Q: The target is an HTH lysR-type domain-containing protein from Gammaproteobacteria: MIDELRSMAIFAETIKQGSFRAAAKELKLSPSVVSYQVTQLEKSVGTALIYRSTRKLSLTSEGGVLYQYALNMLQAAQQGLNQVALETKS

The starting design is an 89-residue minibinder: MSEEERKEFNEIVEKLVYYAFNDLLDEIEDLGEKGKDEEKEKEVKEIIKKMAKEVLEILKKMDDIEDVIKILDVFYDLALELIEKIFSQ

Computed backbone of the complex, before any changes:
């Protein structure tokens, strides 16, 4: 579960940035680490999540579903972190 | 490594090379479109495709995914540098 959470975050950034290289730059990882994490996530769920269409990464049907849940997960985590940080500033 | 572990390892390596190749194709297509040079774009794609096939076979002989990642990143950087150099001529 912990490994999938990290891979979901990396997958979401890959979709947001539009390439493994761009996501790697944003996350301060190498492109091959990023693609490895996405590959491991695809293996864990048993299906492809992305594919290459004309000049861009595209989501499979399953990838689209997972992407929305990954965004919700990241938003919830960020909101929790922000709330705790605000409460401890006093 | 067992035959089953080797098969799984090779599938991961194939996917990583495929993803790297797709990123490289995107760069080639962007540069080819800007230069309106369809023949150079086609030539560079074939060069990079051949390099990717050779790298794949080397990587499939390895036993450690971290070594694969390191070598693939080197291939990535060298391939991008070559692509940009060819299109800047």
């Amino acid at each position: 579960m912990i490994d999938e959470l990290r891979s979901m975050a990396i997958f979401a950034e890959t979709i947001k940035q539009g390439s493994f290289r761009a996501a790697a730059k944003e996350l301060k990882l190498s492109p091959s680490v990023v693609s490895y994490q996405v590959t491991q996530l695809e293996k864990s769920v048993g299906t492809a999540l992305i594919y290459r269409s004309t000049r861009k990464l595209s989501l499979t049907s399953e990838g689209g579903v997972l992407y929305q849940y990954a965004l919700n997960m990241l938003q919830a985590a960020q909101q929790g972190l922000n709330q705790v940080a605000l409460e401890t500033k006093s | 490594m067992s035959e089953e572990e080797r098969k799984e390892f090779n599938e991961i390596v194939e996917k990583l090379v495929y993803y790297a190749f797709n990123d490289l194709l995107d760069e080639i297509e962007d540069l080819g479109e800007k230069g309106k040079d369809e023949e150079k774009e086609k030539e560079v794609k074939e060069i990079i495709k051949k390099m990717a096939k050779e790298v794949l076979e080397i990587l499939k002989k390895m036993d450690d995914i971290e070594d694969v990642i390191k070598i693939l990143d080197v291939f990535y950087d060298l391939a991008l540098e070559l692509i940009e150099k060819i299109f800047s001529q």

How does it sit?

A: Binder helix 1 runs across target F20, S35, Y36 and T39, with acidic side chains reaching target R21, R52 and R55. Helix 3 covers target R21, S32 and Y36. All structures and outcomes here are computed, with no experimental check.

Q: The start is the current lead. Its D26 forms a salt bridge with target R52 and touches R55, while its E38 has no steady contact. What is the predicted net effect of D26N+E38K on binding?

A: A net loss. N26 hydrogen-bonds to the target's R55 backbone but gives up the salt bridge. The missing charge may matter, though E38K could contribute.

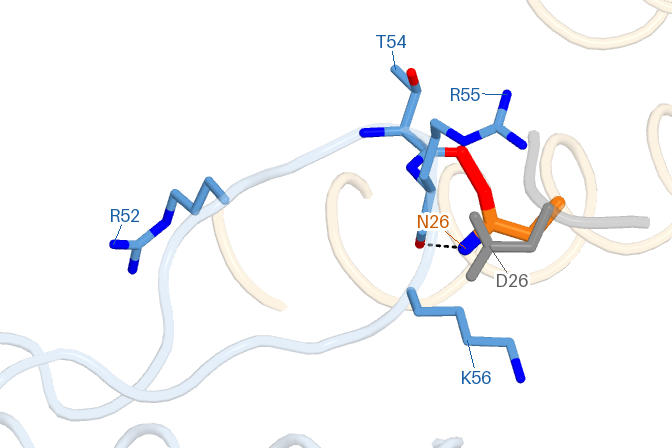
D26N near target R52, T54, R55 and K56, with the old side chain gray, the new one orange and target residues blue. These views use one predicted model apiece and draw its polar contacts as dashes; the text follows the consensus of the predictions, so the two can differ.

Q: Binder L72 rests on target S32. Does predicted binding get worse or better with L72T?

A: Most likely neither, so L72 stays. The smaller, more polar threonine still touches S32, suggesting this contact does not need leucine.

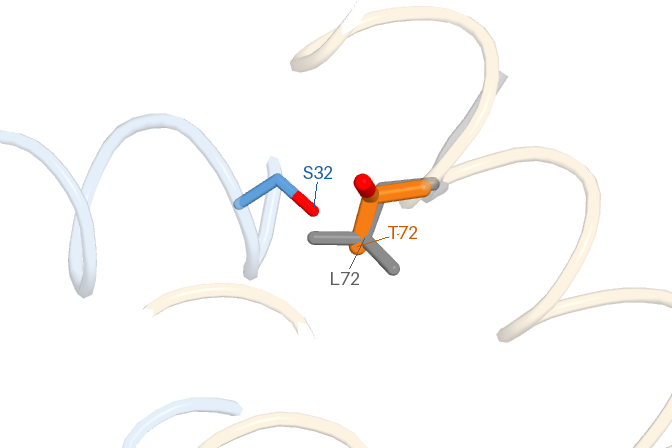
L72T beside target S32.

Q: Binder L16 lies against target S35 and Y36. Any predicted binding penalty from L16I?

A: Yes, a large one. The pose shifts: I16 meets target Y36 and T39, its backbone hydrogen-bonds to S35, and binder Y19 loses S35. Isoleucine branches close to the backbone, which may fit poorly here.

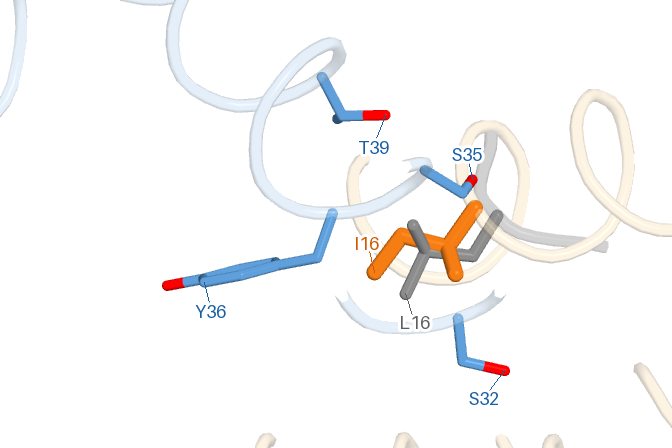
L16I with target S32, S35, Y36 and T39.

Q: Binder L25 touches target R52, the salt-bridge partner of binder D26. Is L25V+D26E predicted to be a stronger binder?

A: No, weaker. V25 has no steady contact, and E26 lies against target K56 instead. Both positions let go of R52, a plausible cause that cannot be pinned on either mutation.

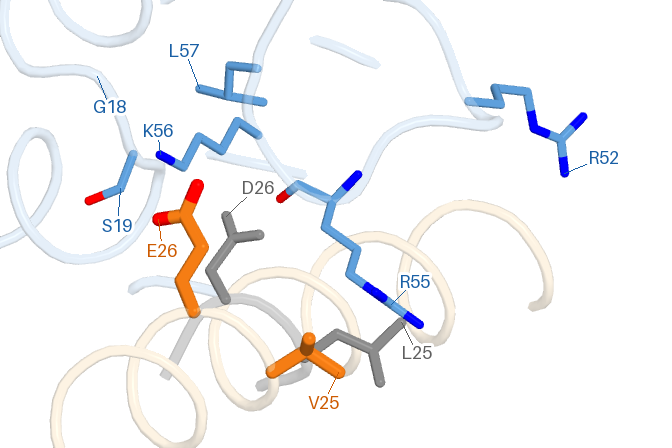
L25V+D26E near target R52, R55 and K56.

Q: Binder Y19 contacts target F20, S35 and I50 and hydrogen-bonds to E42; binder I69 covers target S32 and Y36. Would Y19F+I69E be a predicted gain or loss for binding?

A: A large loss, with no reliable placement on the target. Phenylalanine lacks the hydrogen-bonding hydroxyl, and glutamate puts charge into a nonpolar contact. Either could be responsible.

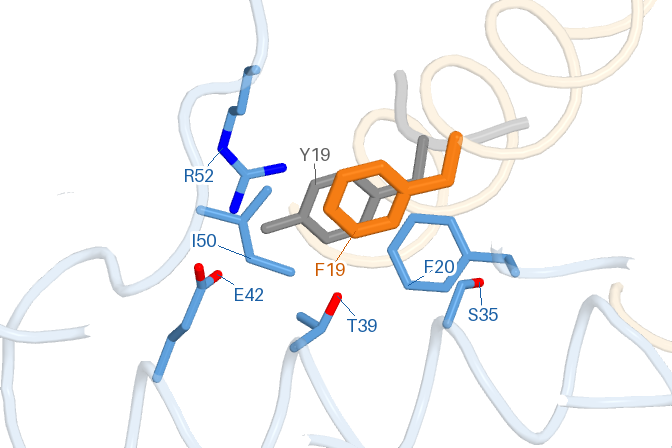
Y19F with target F20, S35, E42 and I50.

Q: Binder L25 and I69 touch target R52 and S32/Y36, respectively. Does L25W+I69Y strengthen, weaken or preserve binding, at best estimate?

A: It weakens it greatly, by this estimate, leaving the pose uncertain. One or both aromatic rings may be too bulky.

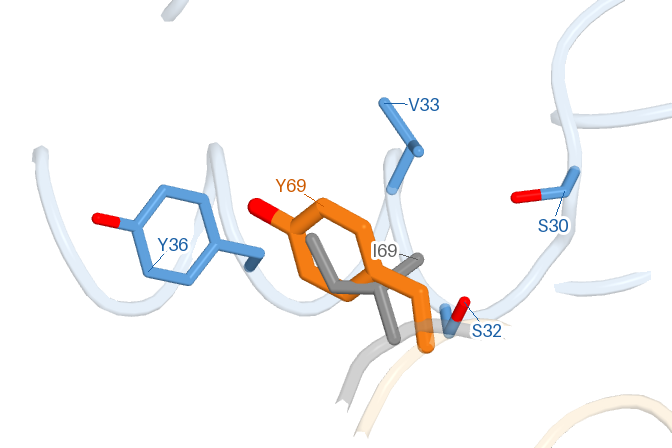
I69Y with target S30, S32, V33 and Y36.

Q: Binder D23 touches target F20 and hydrogen-bonds to the backbone of F20 and R21. What net effect on binding is expected from D23N?

A: A large net loss, and no dependable pose. Asparagine is nearly the same size but neutral, so charge probably matters. Carboxylates are good acceptors for backbone NH groups.

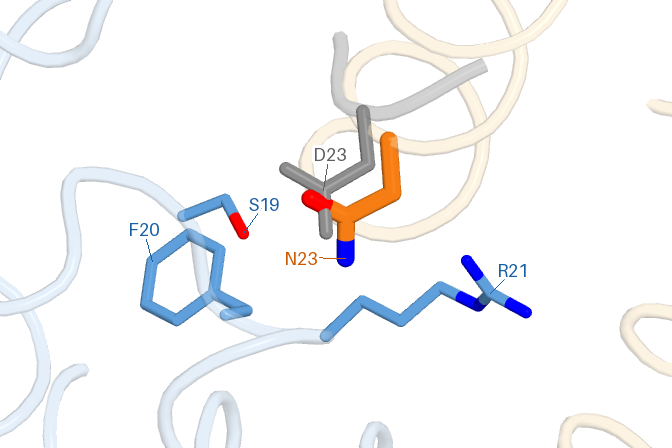
D23N beside target S19, F20 and R21.

Q: Binder Y19 sits against target F20 and bonds to E42, while binder D26 pairs with target R52. Is modelled binding worse or better with Y19E+D26S?

A: Much worse, most likely; no convincing complex emerges. The mutant removes a ring and a salt-bridging group, and could put like charges together near target E42. Their separate costs are unknown.

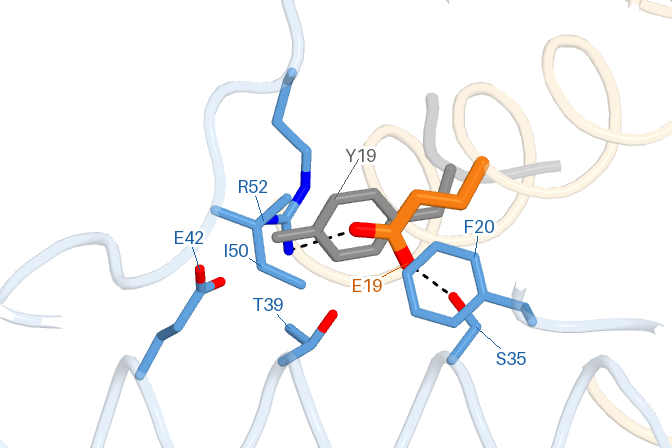
Y19E with target F20, S35, E42 and I50.

Q: Binder D23 holds the target backbone at F20 and R21, and binder I58, in helix 2, has no steady contact. Any expected binding penalty from D23E+I58K?

A: None; it's a predicted bonus, and this mutant becomes the current lead. E23 keeps the backbone hydrogen bonds and also touches target S19, while K58 stays off the interface. The longer acid may fit better, but neither mutation appears alone.

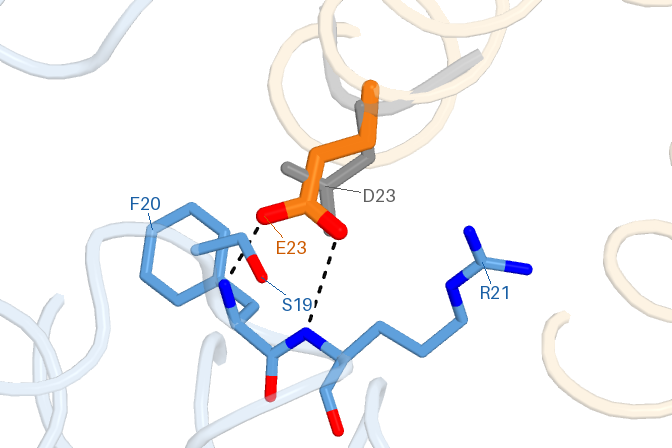
D23E beside target S19, F20 and R21.

Q: Binder L16 meets target S35 and Y36, and binder Y19 meets target F20, S35, I50 and E42. Is L16M+Y19Q a stronger binder in the predictions?

A: No, it's weaker. M16 adds target S32. Q19 keeps F20 and hydrogen-bonds to S35 but loses I50 and E42, while binder N22 and L25 leave target R52. Losing the ring may loosen this stretch, though this pair alone cannot establish that.

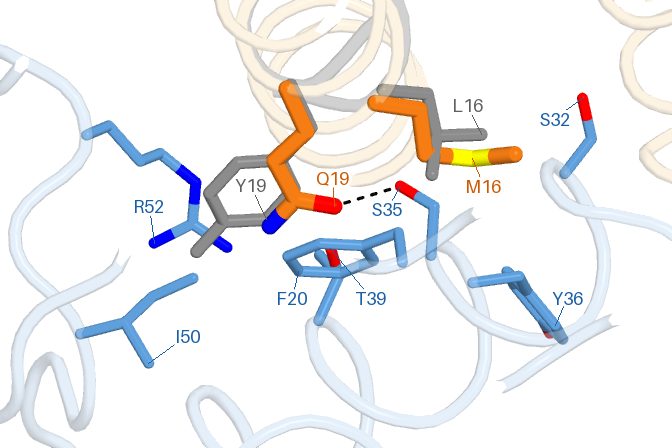
L16M+Y19Q with target F20, S32, S35, Y36 and I50.

Q: Binder L80 leans on target R21. Would L80V be a gain or a loss for computed binding?

A: Neither, so L80 stays. Valine still reaches R21, so a shorter nonpolar side chain seems sufficient.

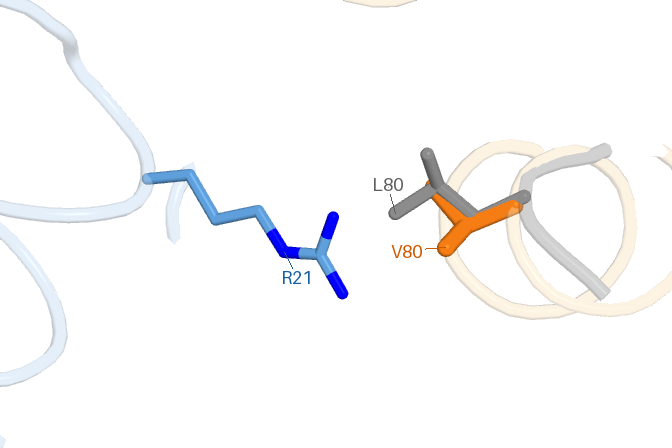
L80V beside target R21.

Q: Binder I69 covers target S32 and Y36. Is I69K estimated to strengthen, weaken or preserve binding?

A: To weaken it sharply, with no trustworthy pose. Alongside the glutamate and tyrosine mutants, this suggests a need for something compact and nonpolar.

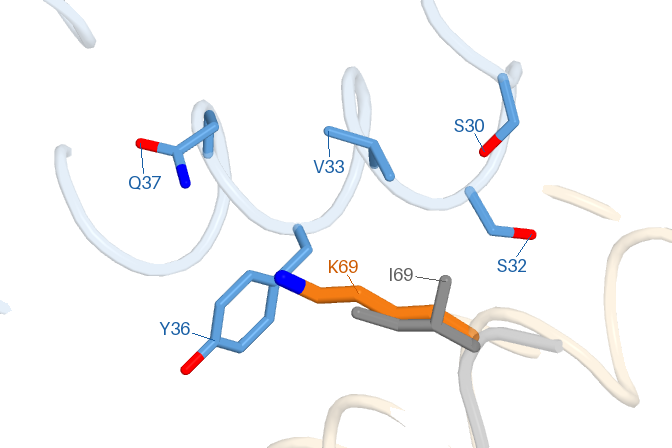
I69K laid onto the earlier design's pose, near target S32, V33 and Y36.

Q: Binder E23 touches target S19 and F20 and bonds to the F20 and R21 backbone. What is the predicted net effect of E23Y?

A: A large net loss in binding. Y23 only rests on target R21, which binder Y76 no longer touches. A ring apparently cannot replace the carboxylate's hydrogen bonds.

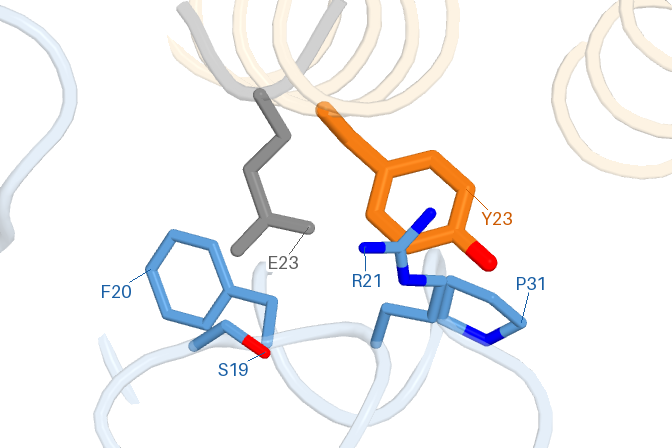
E23Y with target S19, F20, R21 and P31.

Q: Binder Y76 lies on target R21 and P31, and binder E23 bonds to the nearby target backbone. Does predicted binding get worse or better with E23L+Y76W?

A: Far worse, most likely, and the placement becomes uncertain. Leucine's side chain cannot hydrogen-bond, consistent with the other losses at 23, but tryptophan's bulk may also contribute.

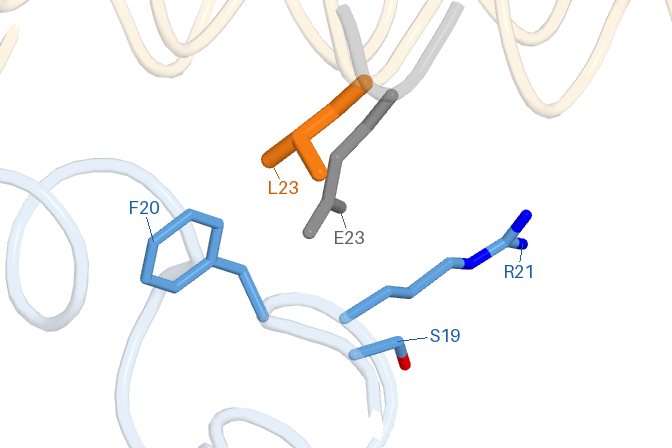
E23L beside target S19, F20 and R21.

Q: In the current lead, D26 pairs with target R52 and touches R55, and binder D30 forms a salt bridge with R55. Any modelled binding penalty from D26E+D30E?

A: Yes, a penalty. E26 keeps both contacts, but E30 has no steady partner. The lost bridge may explain it, although the other D26E mutant also fares worse. Keeping the charge does not guarantee the geometry.

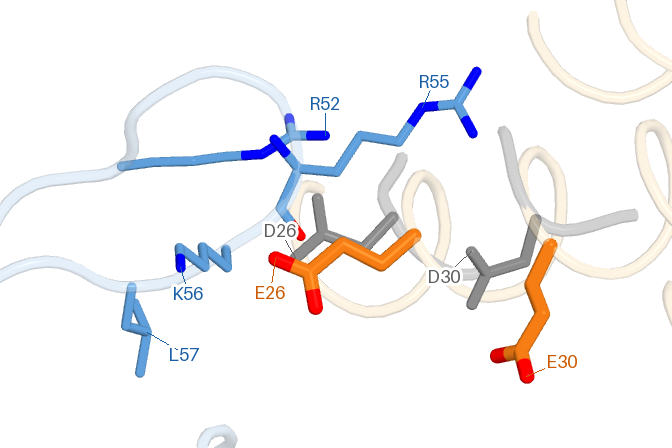
D26E+D30E near target R52, R55 and K56.

Q: Binder L80 rests against target R21. Is L80I predicted to bind more strongly?

A: No, about as well, and the current lead stands. Like valine, isoleucine keeps the contact, suggesting that exact shape matters little here.

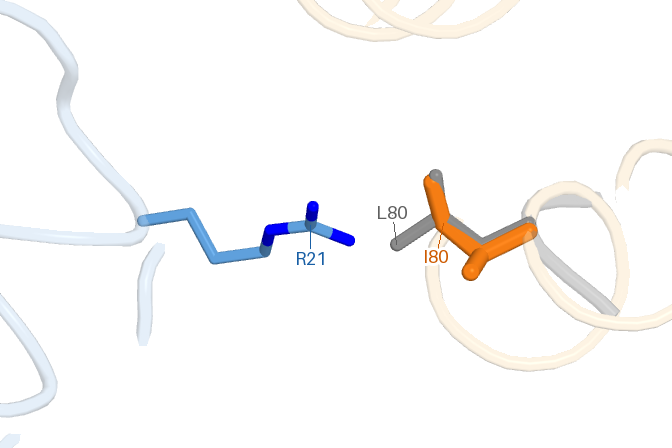
L80I beside target R21.

Q: Binder E23 holds the target's F20 and R21 backbone, and binder Y76 covers target R21 and P31. Would E23P+Y76Q be an expected gain or loss for binding?

A: A loss. P23 has no steady contact, Q76 only grazes target P31, and binder Y19 loses its bond to target E42. Proline may also strain the helix. The contacts don't explain why this costs less than E23Y.

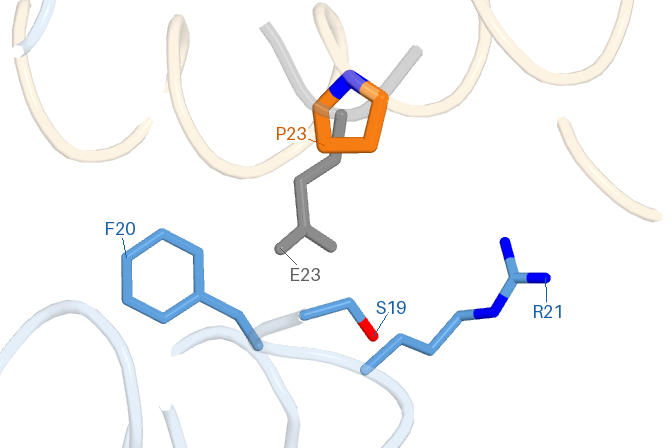
E23P beside target S19, F20 and R21.

Q: Binder Y19 and E23 both touch target F20, and bond to target E42 and the F20/R21 backbone, respectively. Does Y19W+E23F strengthen, weaken or preserve estimated binding?

A: It weakens it greatly, by this estimate. W19 keeps target F20, S35 and I50 and adds R52, while F23 touches only F20. Neither retains the hydrogen bonds, which the extra aromatic surface apparently cannot replace.

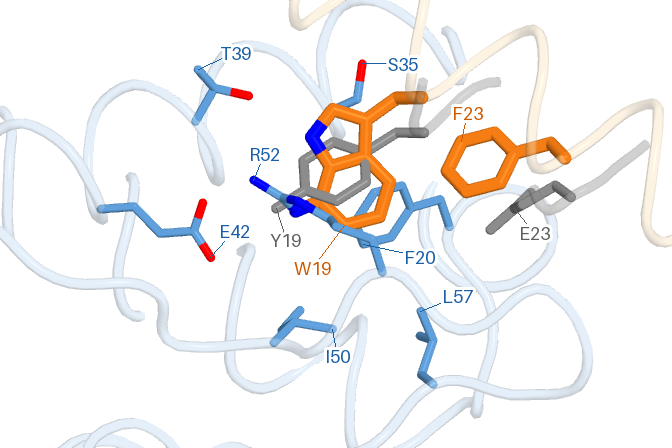
Y19W+E23F with target F20, S35, E42, I50 and R52.

Q: Binder L16 sits on target S35 and Y36. What is the predicted net effect of L16M alone?

A: A net gain in binding, making this the current lead. M16 keeps target Y36 and trades S35 for S32, while binder I69 moves from target Y36 to V33. Flexible, unbranched methionine may fit where isoleucine does not. This also points to Y19Q as the liability in L16M+Y19Q.

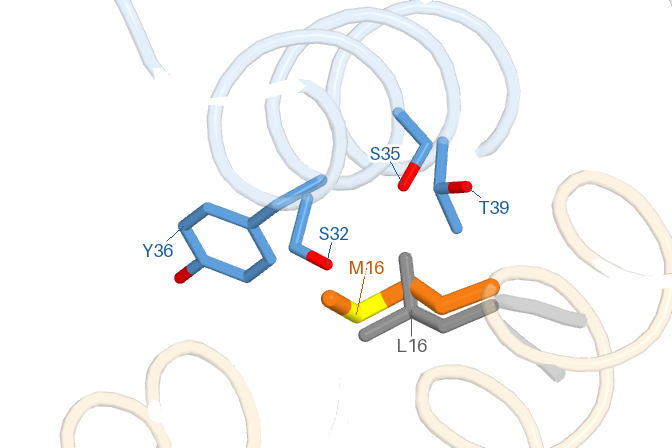
L16M with target S32, S35, Y36 and T39.

Q: Which design is best overall?

A: The one carrying L16M+D23E+I58K, predicted to bind far better than the start, with a confidently modelled interface: MSEEERKEFNEIVEKMVYYAFNELLDEIEDLGEKGKDEEKEKEVKEIIKKMAKEVLEKLKKMDDIEDVIKILDVFYDLALELIEKIFSQ

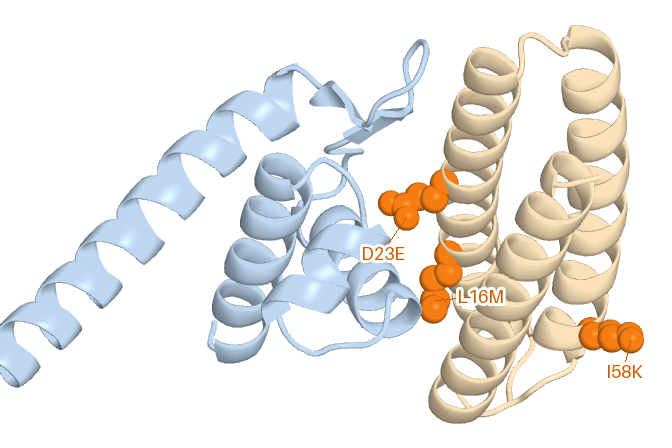
The whole final complex, with the target pale blue, the binder pale orange and side chains that differ from the start as orange spheres.

Q: What does this target want from a binder?

A: The predictions favor an acid at binder position 23, with glutamate in the best design, to bond to the target's F20 and R21 backbone. They favor methionine at 16 and compact, nonpolar isoleucine at 69 against the target's S32 to Y36 stretch. Tyrosine at 19 both packs against target F20 and bonds to E42, and aspartate at 26 pairs with target R52, though replacements at these two positions only appear alongside other mutations.

Binder D73 hydrogen-bonds to target S30 and S32, and binder E27, E29 and E33 pair with the target's arginines, but their importance is untested. Binder positions 72 and 80 tolerate modest changes. The predictions argue against a neutral residue at 23, isoleucine at 16, charge or aromatic bulk at 69, and trading hydrogen bonds for larger rings.